Mutating a minibinder against a DUF3301 domain-containing protein

The target is a DUF3301 domain-containing protein from Betaproteobacteria.

Target sequence: MPFFDTFSETLLLIAAVAAVWFWADSLKAREIAVRAAAGACAEEGLQFLDETAAVRSLRLARDDEGRLRLRRIYGFEFSDTGDNRRVGSLALLGQEVEWLNLRPQLYLVPKASNNHETKH

Starting binder: NHWREIMRRFLRPLLRFLERARSILDSIERILKEILRILEAMLRRNPGSREIRRAIMIVKDTIMDVEFLQRIVEDLYRYVERRLRALQ

The two are predicted to dock like this:
């Protein structure tokens, strides 16, 4: 009887510690993401809108050494004129910035080879 | 048979633990979504508030964390349930 009670309570304690660590890691990751986005925006002379940063995707991934890490993809908004809103994104692998993009674009692939140029 | 009895004695409490974890996570998610609903209503009354908008983003991030944990618990529950069923 006591073995099963101790087992369940030990699992609950371990799960609670892991959940708190995970949530704390998420808060730290958000701070890193905000600083990275702000820094990149400052380098380009753009206005970062820090109240807009939010995680869009959370997945497990492996780093170059094969270790399991959390990949978080953040979306955020910035302004290049002071009165518009543009969307940027970045990815953290663990606590390191994997990539950052201030100019996400939908590719419009031109139809095959119809280039018409008008010169003046 | 002895092996089957031992495994059932471990797997059933583990399954019950996973059921409890699921219930707790579901309750936390319901509370977070209610908080989000309240924050979104507050933002409509004060649309320029950067603090309310930031709080909304933090709550949305936390809901994503909870949904990630829910997926892990469901995967483990399904695994343990299959193992327990195989011992029948």
């Amino acid at each position: 009887m006591p073995f099963f009670d101790t087992f369940s309570e030990t699992l609950l304690l371990i799960a609670a510690v892991a959940a708190v660590w995970f949530w704390a890691d998420s808060l730290k990751a958000r701070e890193i993401a905000v600083r990275a986005a702000a820094g990149a925006c400052a380098e380009e002379g753009l206005q970062f809108l820090d109240e807009t940063a939010a995680v869009r995707s959370l997945r497990l991934a492996r780093d170059d050494e094969g270790r399991l890490r959390l990949r978080r993809i953040y979306g955020f908004e910035f302004s290049d004129t002071g009165d518009n809103r543009r969307v940027g994104s970045l990815a953290l692998l663990g606590q390191e910035v994997e990539w950052l993009n201030l100019r996400p674009q939908l590719y419009l692939v031109p139809k095959a080879s119809n280039n018409h140029e008008t010169k003046h | 048979n002895h092996w089957r009895e031992i495994m059932r004695r471990f797997l059933r409490p583990l399954l019950r633990f996973l059921e409890r974890a699921r219930s707790i996570l579901d309750s936390i998610e319901r509370i977070l979504k209610e908080i989000l609903r309240i924050l979104e209503a507050m933002l409509r009354r004060n649309p320029g508030s950067r603090e309310i908008r930031r709080a909304i983003m933090i709550v949305k991030d936390t809901i994503m964390d909870v949904e990630f944990l829910q997926r892990i618990v469901e995967d483990l529950y399904r695994y343990v349930e299959r193992r327990l069923r195989a011992l029948q």

All structures and binding effects described here come from computation, not measurement.

1. Problem: What does D65Y+F68H, in the binder's second helix, do to the starting design? Solution: It ranks far worse. Originally, Asp65 hydrogen-bonds to target Ser26, while Phe68 lies against target Phe22, Leu58, Leu60 and Leu70. The variant cannot be placed reliably, but polar histidine plausibly suits that greasy patch poorly, and tyrosine may be too bulky.

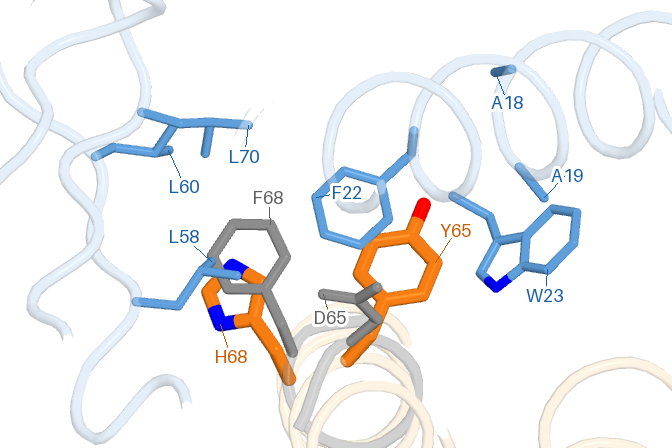
D65Y+F68H overlaid on the earlier design's pose, with old side chains gray, new ones orange and target residues, including Phe22 and Leu58, blue. In every panel, a dashed line is a polar contact in that particular model; a bond that most other predictions lack is treated as absent in the text.

2. Problem: How does P13E+M64F, one mutation in each helix, fare? Solution: Predicted affinity rises sharply, and this becomes the running best. Met64 touched only target Val55, whereas Phe64 covers the target strand from Val55 to Leu58. Glu13 reaches target Phe7, where proline had no stable contact. The ring's broader coverage is a likely contributor, though neither mutation is tested alone.

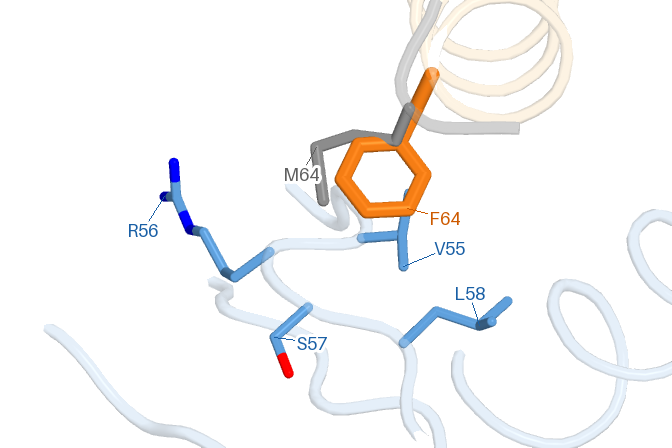
M64F beside target Val55, Arg56, Ser57 and Leu58.

3. Problem: With P13E+M64F carried forward, what follows from R16H+R50W? Solution: The variant ranks worse. Binder position 16 only grazes target Ser8 either way, and Trp50 loses the arginine's faint contact with target Asp50. Removing a positive charge near that acid may be the cost.

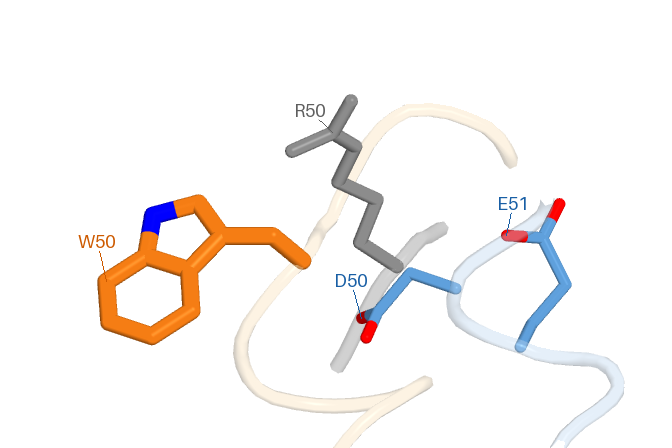
R50W with target Asp50 and Glu51.

4. Problem: What happens with R54P+M57R in the second helix? Solution: The predicted effect is strongly negative. Met57 rested on target Glu51 and Ala54; Arg57 hydrogen-bonds to that glutamate's backbone but lies against target Arg30, where like charges may repel. Pro54 brushes target Glu51 and replaces an arginine with no lasting contact, yet proline could distort the helix.

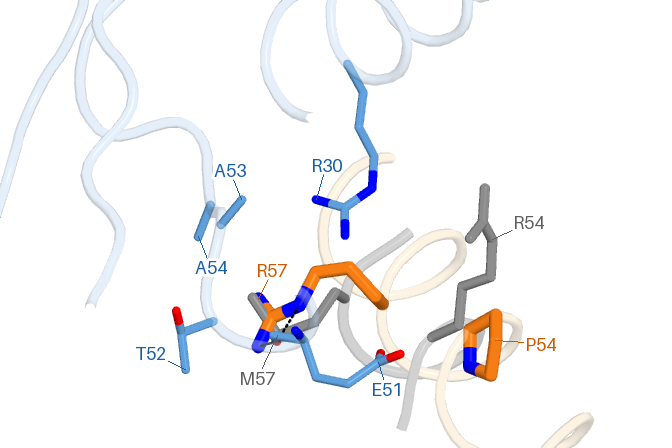
R54P+M57R near target Arg30, Glu51 and Ala54.

5. Problem: Where does M57L+F68E rank? Solution: Far worse than the running best. Leu57 keeps contact with target Glu51 and trades target Ala54 for Arg30. Glu68 still meets target Leu58 but loses the ring's contact with target Phe22. A charge in this hydrophobic patch is the likelier culprit.

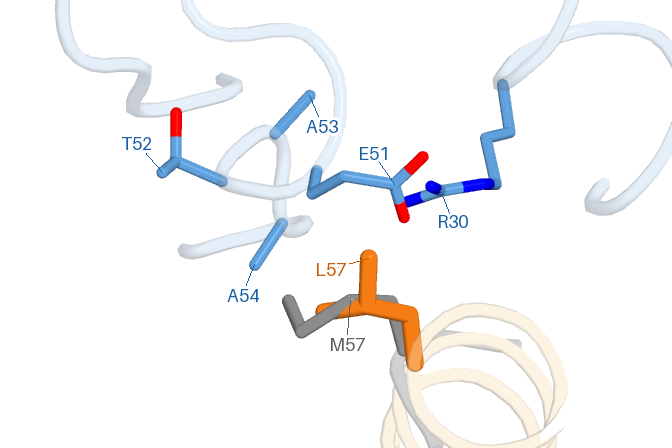
M57L beside target Arg30, Glu51 and Ala54.

6. Problem: Which way does R50Y+L69I move predicted affinity? Solution: Predicted affinity falls. Tyr50 turns a faint contact with target Asp50 into a hydrogen bond, Ile69 meets target Phe22 as leucine did, and binder Arg20 gains a salt bridge to target Glu9. These contacts do not explain the decline.

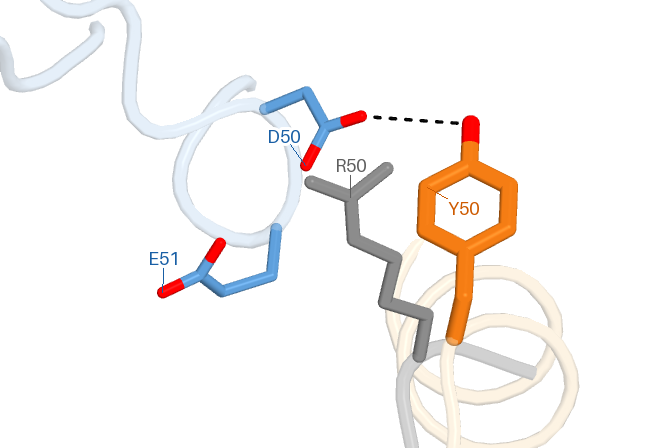
R50Y with target Asp50 and Glu51.

7. Problem: How does R50H+D65T compare? Solution: It is far inferior by the score. His50, like arginine, only skims target Asp50. Thr65 stays against target Phe22 but loses the hydrogen bond to target Ser26, suggesting that a small hydroxyl group cannot stand in for the carboxylate.

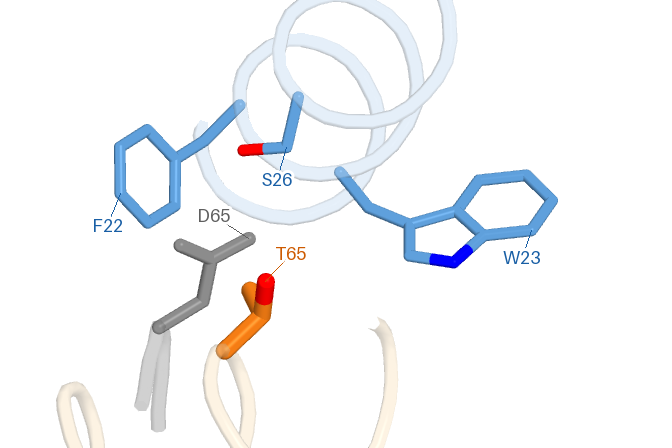
D65T beside target Phe22, Trp23 and Ser26.

8. Problem: What should we expect from I58L+L69R in the second helix? Solution: It ranks far worse, and no dependable bound arrangement emerges. Ile58 had only glancing contact with target Leu27 and Arg30, while Leu69 leaned on target Phe22. Swapping that nonpolar partner for a charged one probably matters more.

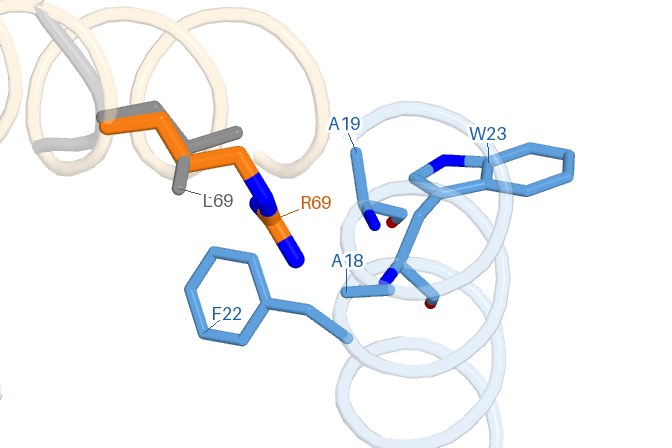
L69R overlaid on the earlier design's pose, near target Ala19, Phe22 and Trp23.

9. Problem: What is the effect of L14M+D65N? Solution: Predicted affinity falls steeply. In the first helix, Met14 settles against target Leu11, which leucine only brushed. Asn65 retains the contacts with target Phe22 and Ser26, but binder Thr62 loses its hydrogen bond to target Trp23. Aspartate may help hold this polar cluster in position.

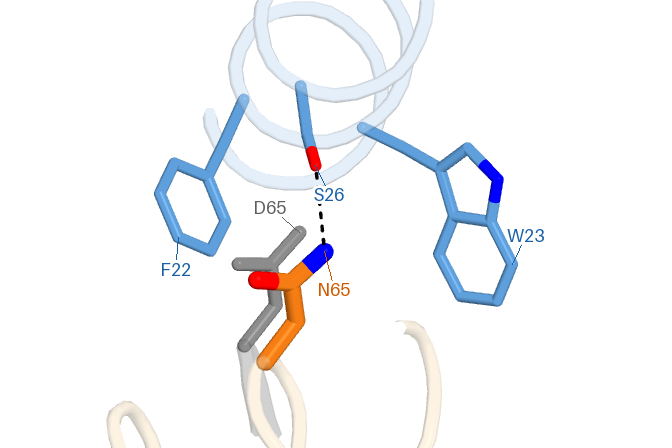
D65N with target Phe22, Trp23 and Ser26.

10. Problem: How does E13D+F64Y fare? Solution: The predicted effect is negative. Asp13 keeps contact with target Phe7 and adds target Phe4. Tyr64 covers the same strand as phenylalanine and adds a hydrogen bond to the backbone of target Leu58. The contacts leave the result unexplained, although stripping water from a hydroxyl can cost more than its new bond repays.

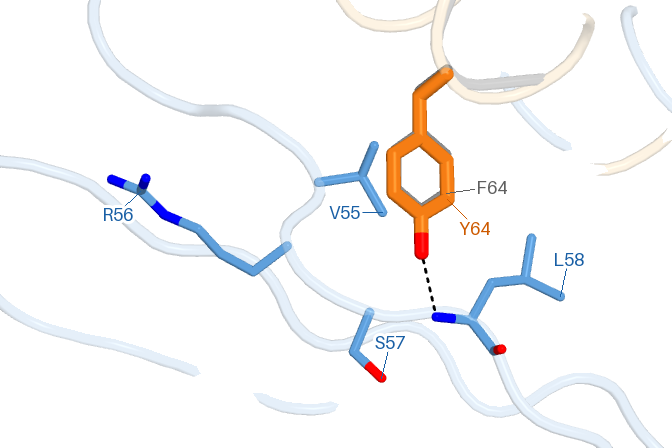
F64Y along target Val55 to Leu58.

11. Problem: What about R20Y+A21E in the first helix? Solution: The variant ranks far worse and cannot be positioned with confidence. Arg20 had hydrogen-bonded to target Ser8 and rested on target Leu12, which Ala21 also grazed. Losing that bond, or putting an acid beside leucine, could be responsible.

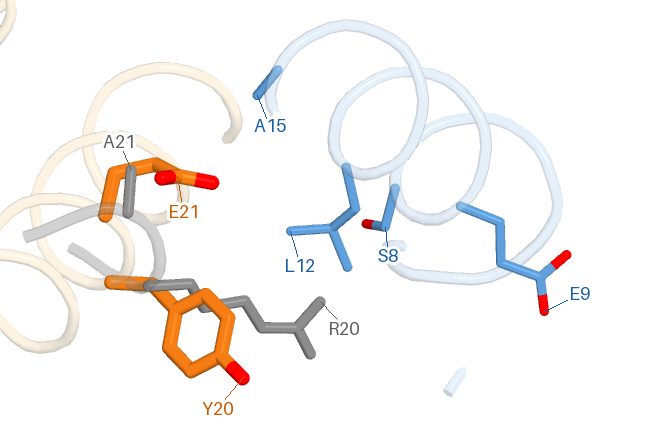
R20Y+A21E near target Ser8, Glu9 and Leu12.

12. Problem: Where does M57A+D65N land? Solution: By the score, it is far inferior. Ala57 exchanges methionine's packing for light touches on target Arg30, Glu51 and Ala53. Asn65 keeps its partners, but the bond from binder Thr62 to target Trp23 disappears again. The parallel with variant 9 casts suspicion on D65N.

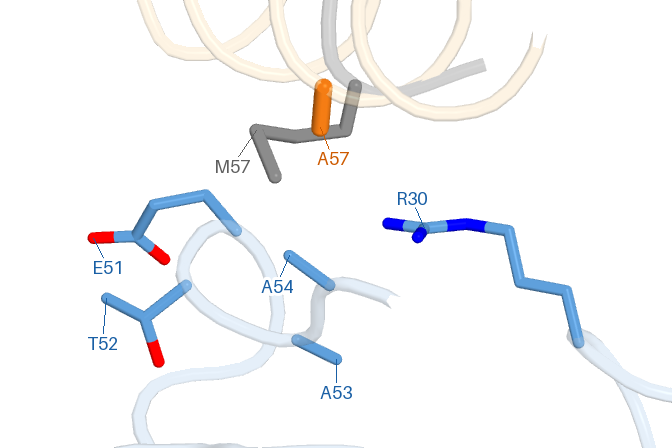
M57A near target Arg30, Glu51 and Ala53.

13. Problem: What does D61N+T62N do in the middle of the second helix? Solution: Predicted affinity falls a long way. Asn61 still hydrogen-bonds to the target backbone, now at Ala53 as well as Val55, but its neutral amide cannot form aspartate's salt bridge with target Arg30. Asn62 loses threonine's hydrogen bond to target Trp23. Binder Arg53 also leaves target Glu51 and nears the like-charged target Arg85. A new salt bridge from binder Arg54 to target Glu51 apparently cannot compensate.

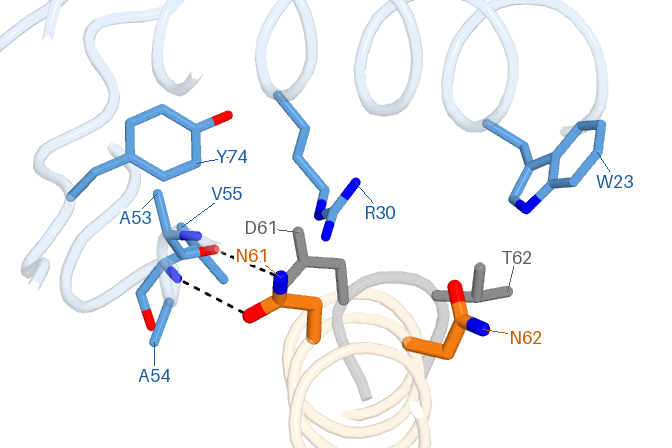
D61N+T62N among target Trp23, Arg30, Ala53 and Val55.

14. Problem: How does the design respond to R16E+A21G? Solution: It ranks far worse. The faint contacts of Arg16 with target Ser8 and Ala21 with target Leu12 vanish. Binder Phe17 also loses its packing against target Ala15, as does binder Arg20 against target Leu12. Glycine may loosen the first helix, or the reversed charge may shift it.

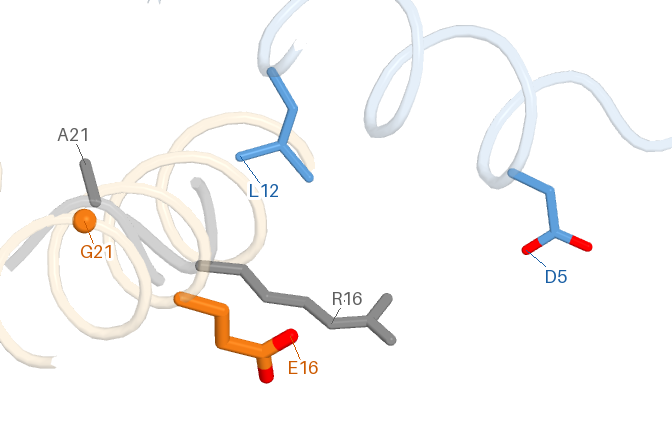
R16E+A21G with target Asp5 and Leu12.

15. Problem: What comes of F10I+F64S? Solution: The predicted effect is heavily negative, with no reliable model of the complex. Phe10 had lain against target Phe7, and Phe64 along target Val55 to Leu58. Small, polar serine presumably cannot cover that strand, though losing either ring could contribute.

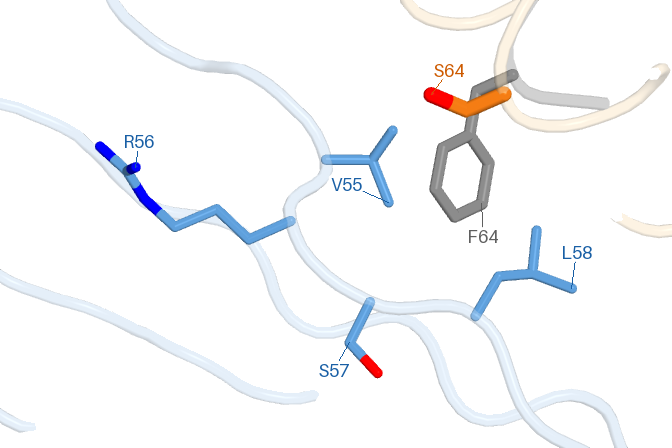
F64S beside target Val55 to Leu58.

16. Problem: How does L14I+F68H rank? Solution: Far worse, and its placement on the target is uncertain. Leu14 only skimmed target Phe7 and Leu11, whereas Phe68 sat against target Phe22 and Leu58. Together with variants 1 and 5, this suggests that binder position 68 needs a hydrophobic side chain.

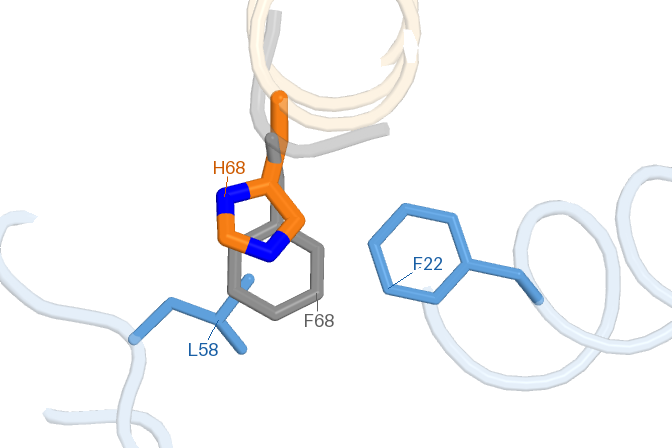
F68H with target Phe22 and Leu58.

17. Problem: What happens with M57A+R71G in the second helix? Solution: It ranks better and becomes the running best. Ala57 gives up methionine's packing on target Glu51 and Ala54 for glancing contacts, and binder position 71 has no stable target contact before or after. The contacts do not explain the gain, and neither mutation can take sole credit. Still, alanine is evidently tolerated, which further implicates D65N in variant 12.

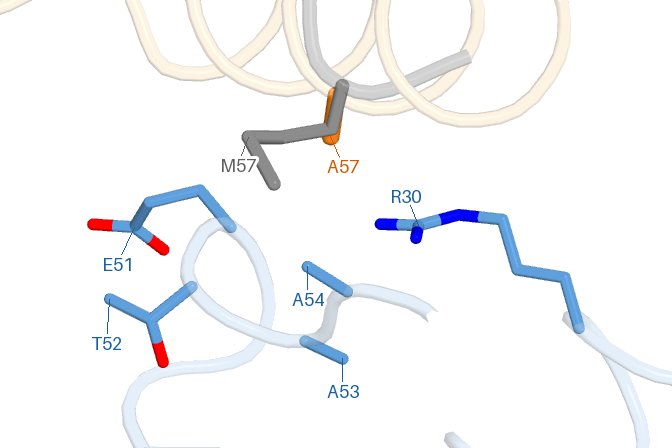
M57A beside target Arg30 and Glu51 to Ala54.

The best design overall carries P13E+M57A+M64F+R71G and ranks far better than the start, with a confidently predicted interface.

Final binder: NHWREIMRRFLRELLRFLERARSILDSIERILKEILRILEAMLRRNPGSREIRRAIAIVKDTIFDVEFLQGIVEDLYRYVERRLRALQ

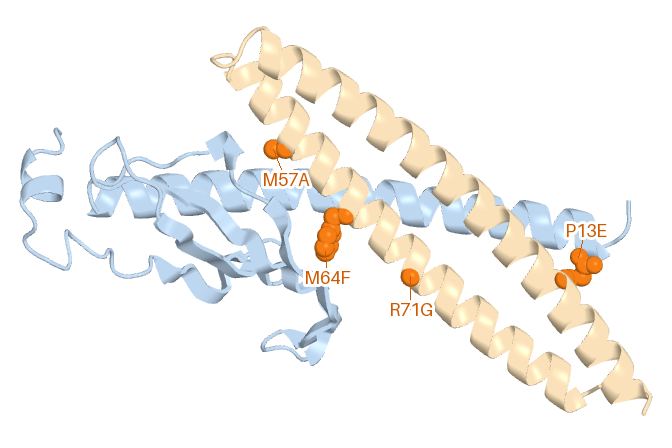
The final complex, with the target pale blue, the binder pale orange and side chains that differ from the start as orange spheres.

What does this target want from a binder? The predictions favor a second helix with hydrophobic side chains at 64, 68 and 69: Phe64 along the target's Val55 to Leu58 strand, Phe68 against target Phe22 and Leu58, and Leu69 on target Phe22. Beside these they favor closely matched polar pairs: binder Asp61 with target Arg30, binder Thr62 with target Trp23, binder Asp65 with target Ser26, and binder Arg50 with target Asp50. On the first helix, they favor Phe10 and Phe17 against the target's nonpolar Phe7, Leu11, Leu12 and Ala15, with Arg20 bonding to target Ser8. Binder positions 57 and 71 can be small.

Because the mutations come in pairs, individual preferences remain inferences. The predictions disfavor polar or charged replacements at binder positions 64, 68 and 69, neutral substitutes for Asp61 and Asp65, a positive charge beside target Arg30, and helix-weakening residues at binder positions 21 and 54. An extra modelled hydrogen bond is no guarantee of higher predicted affinity.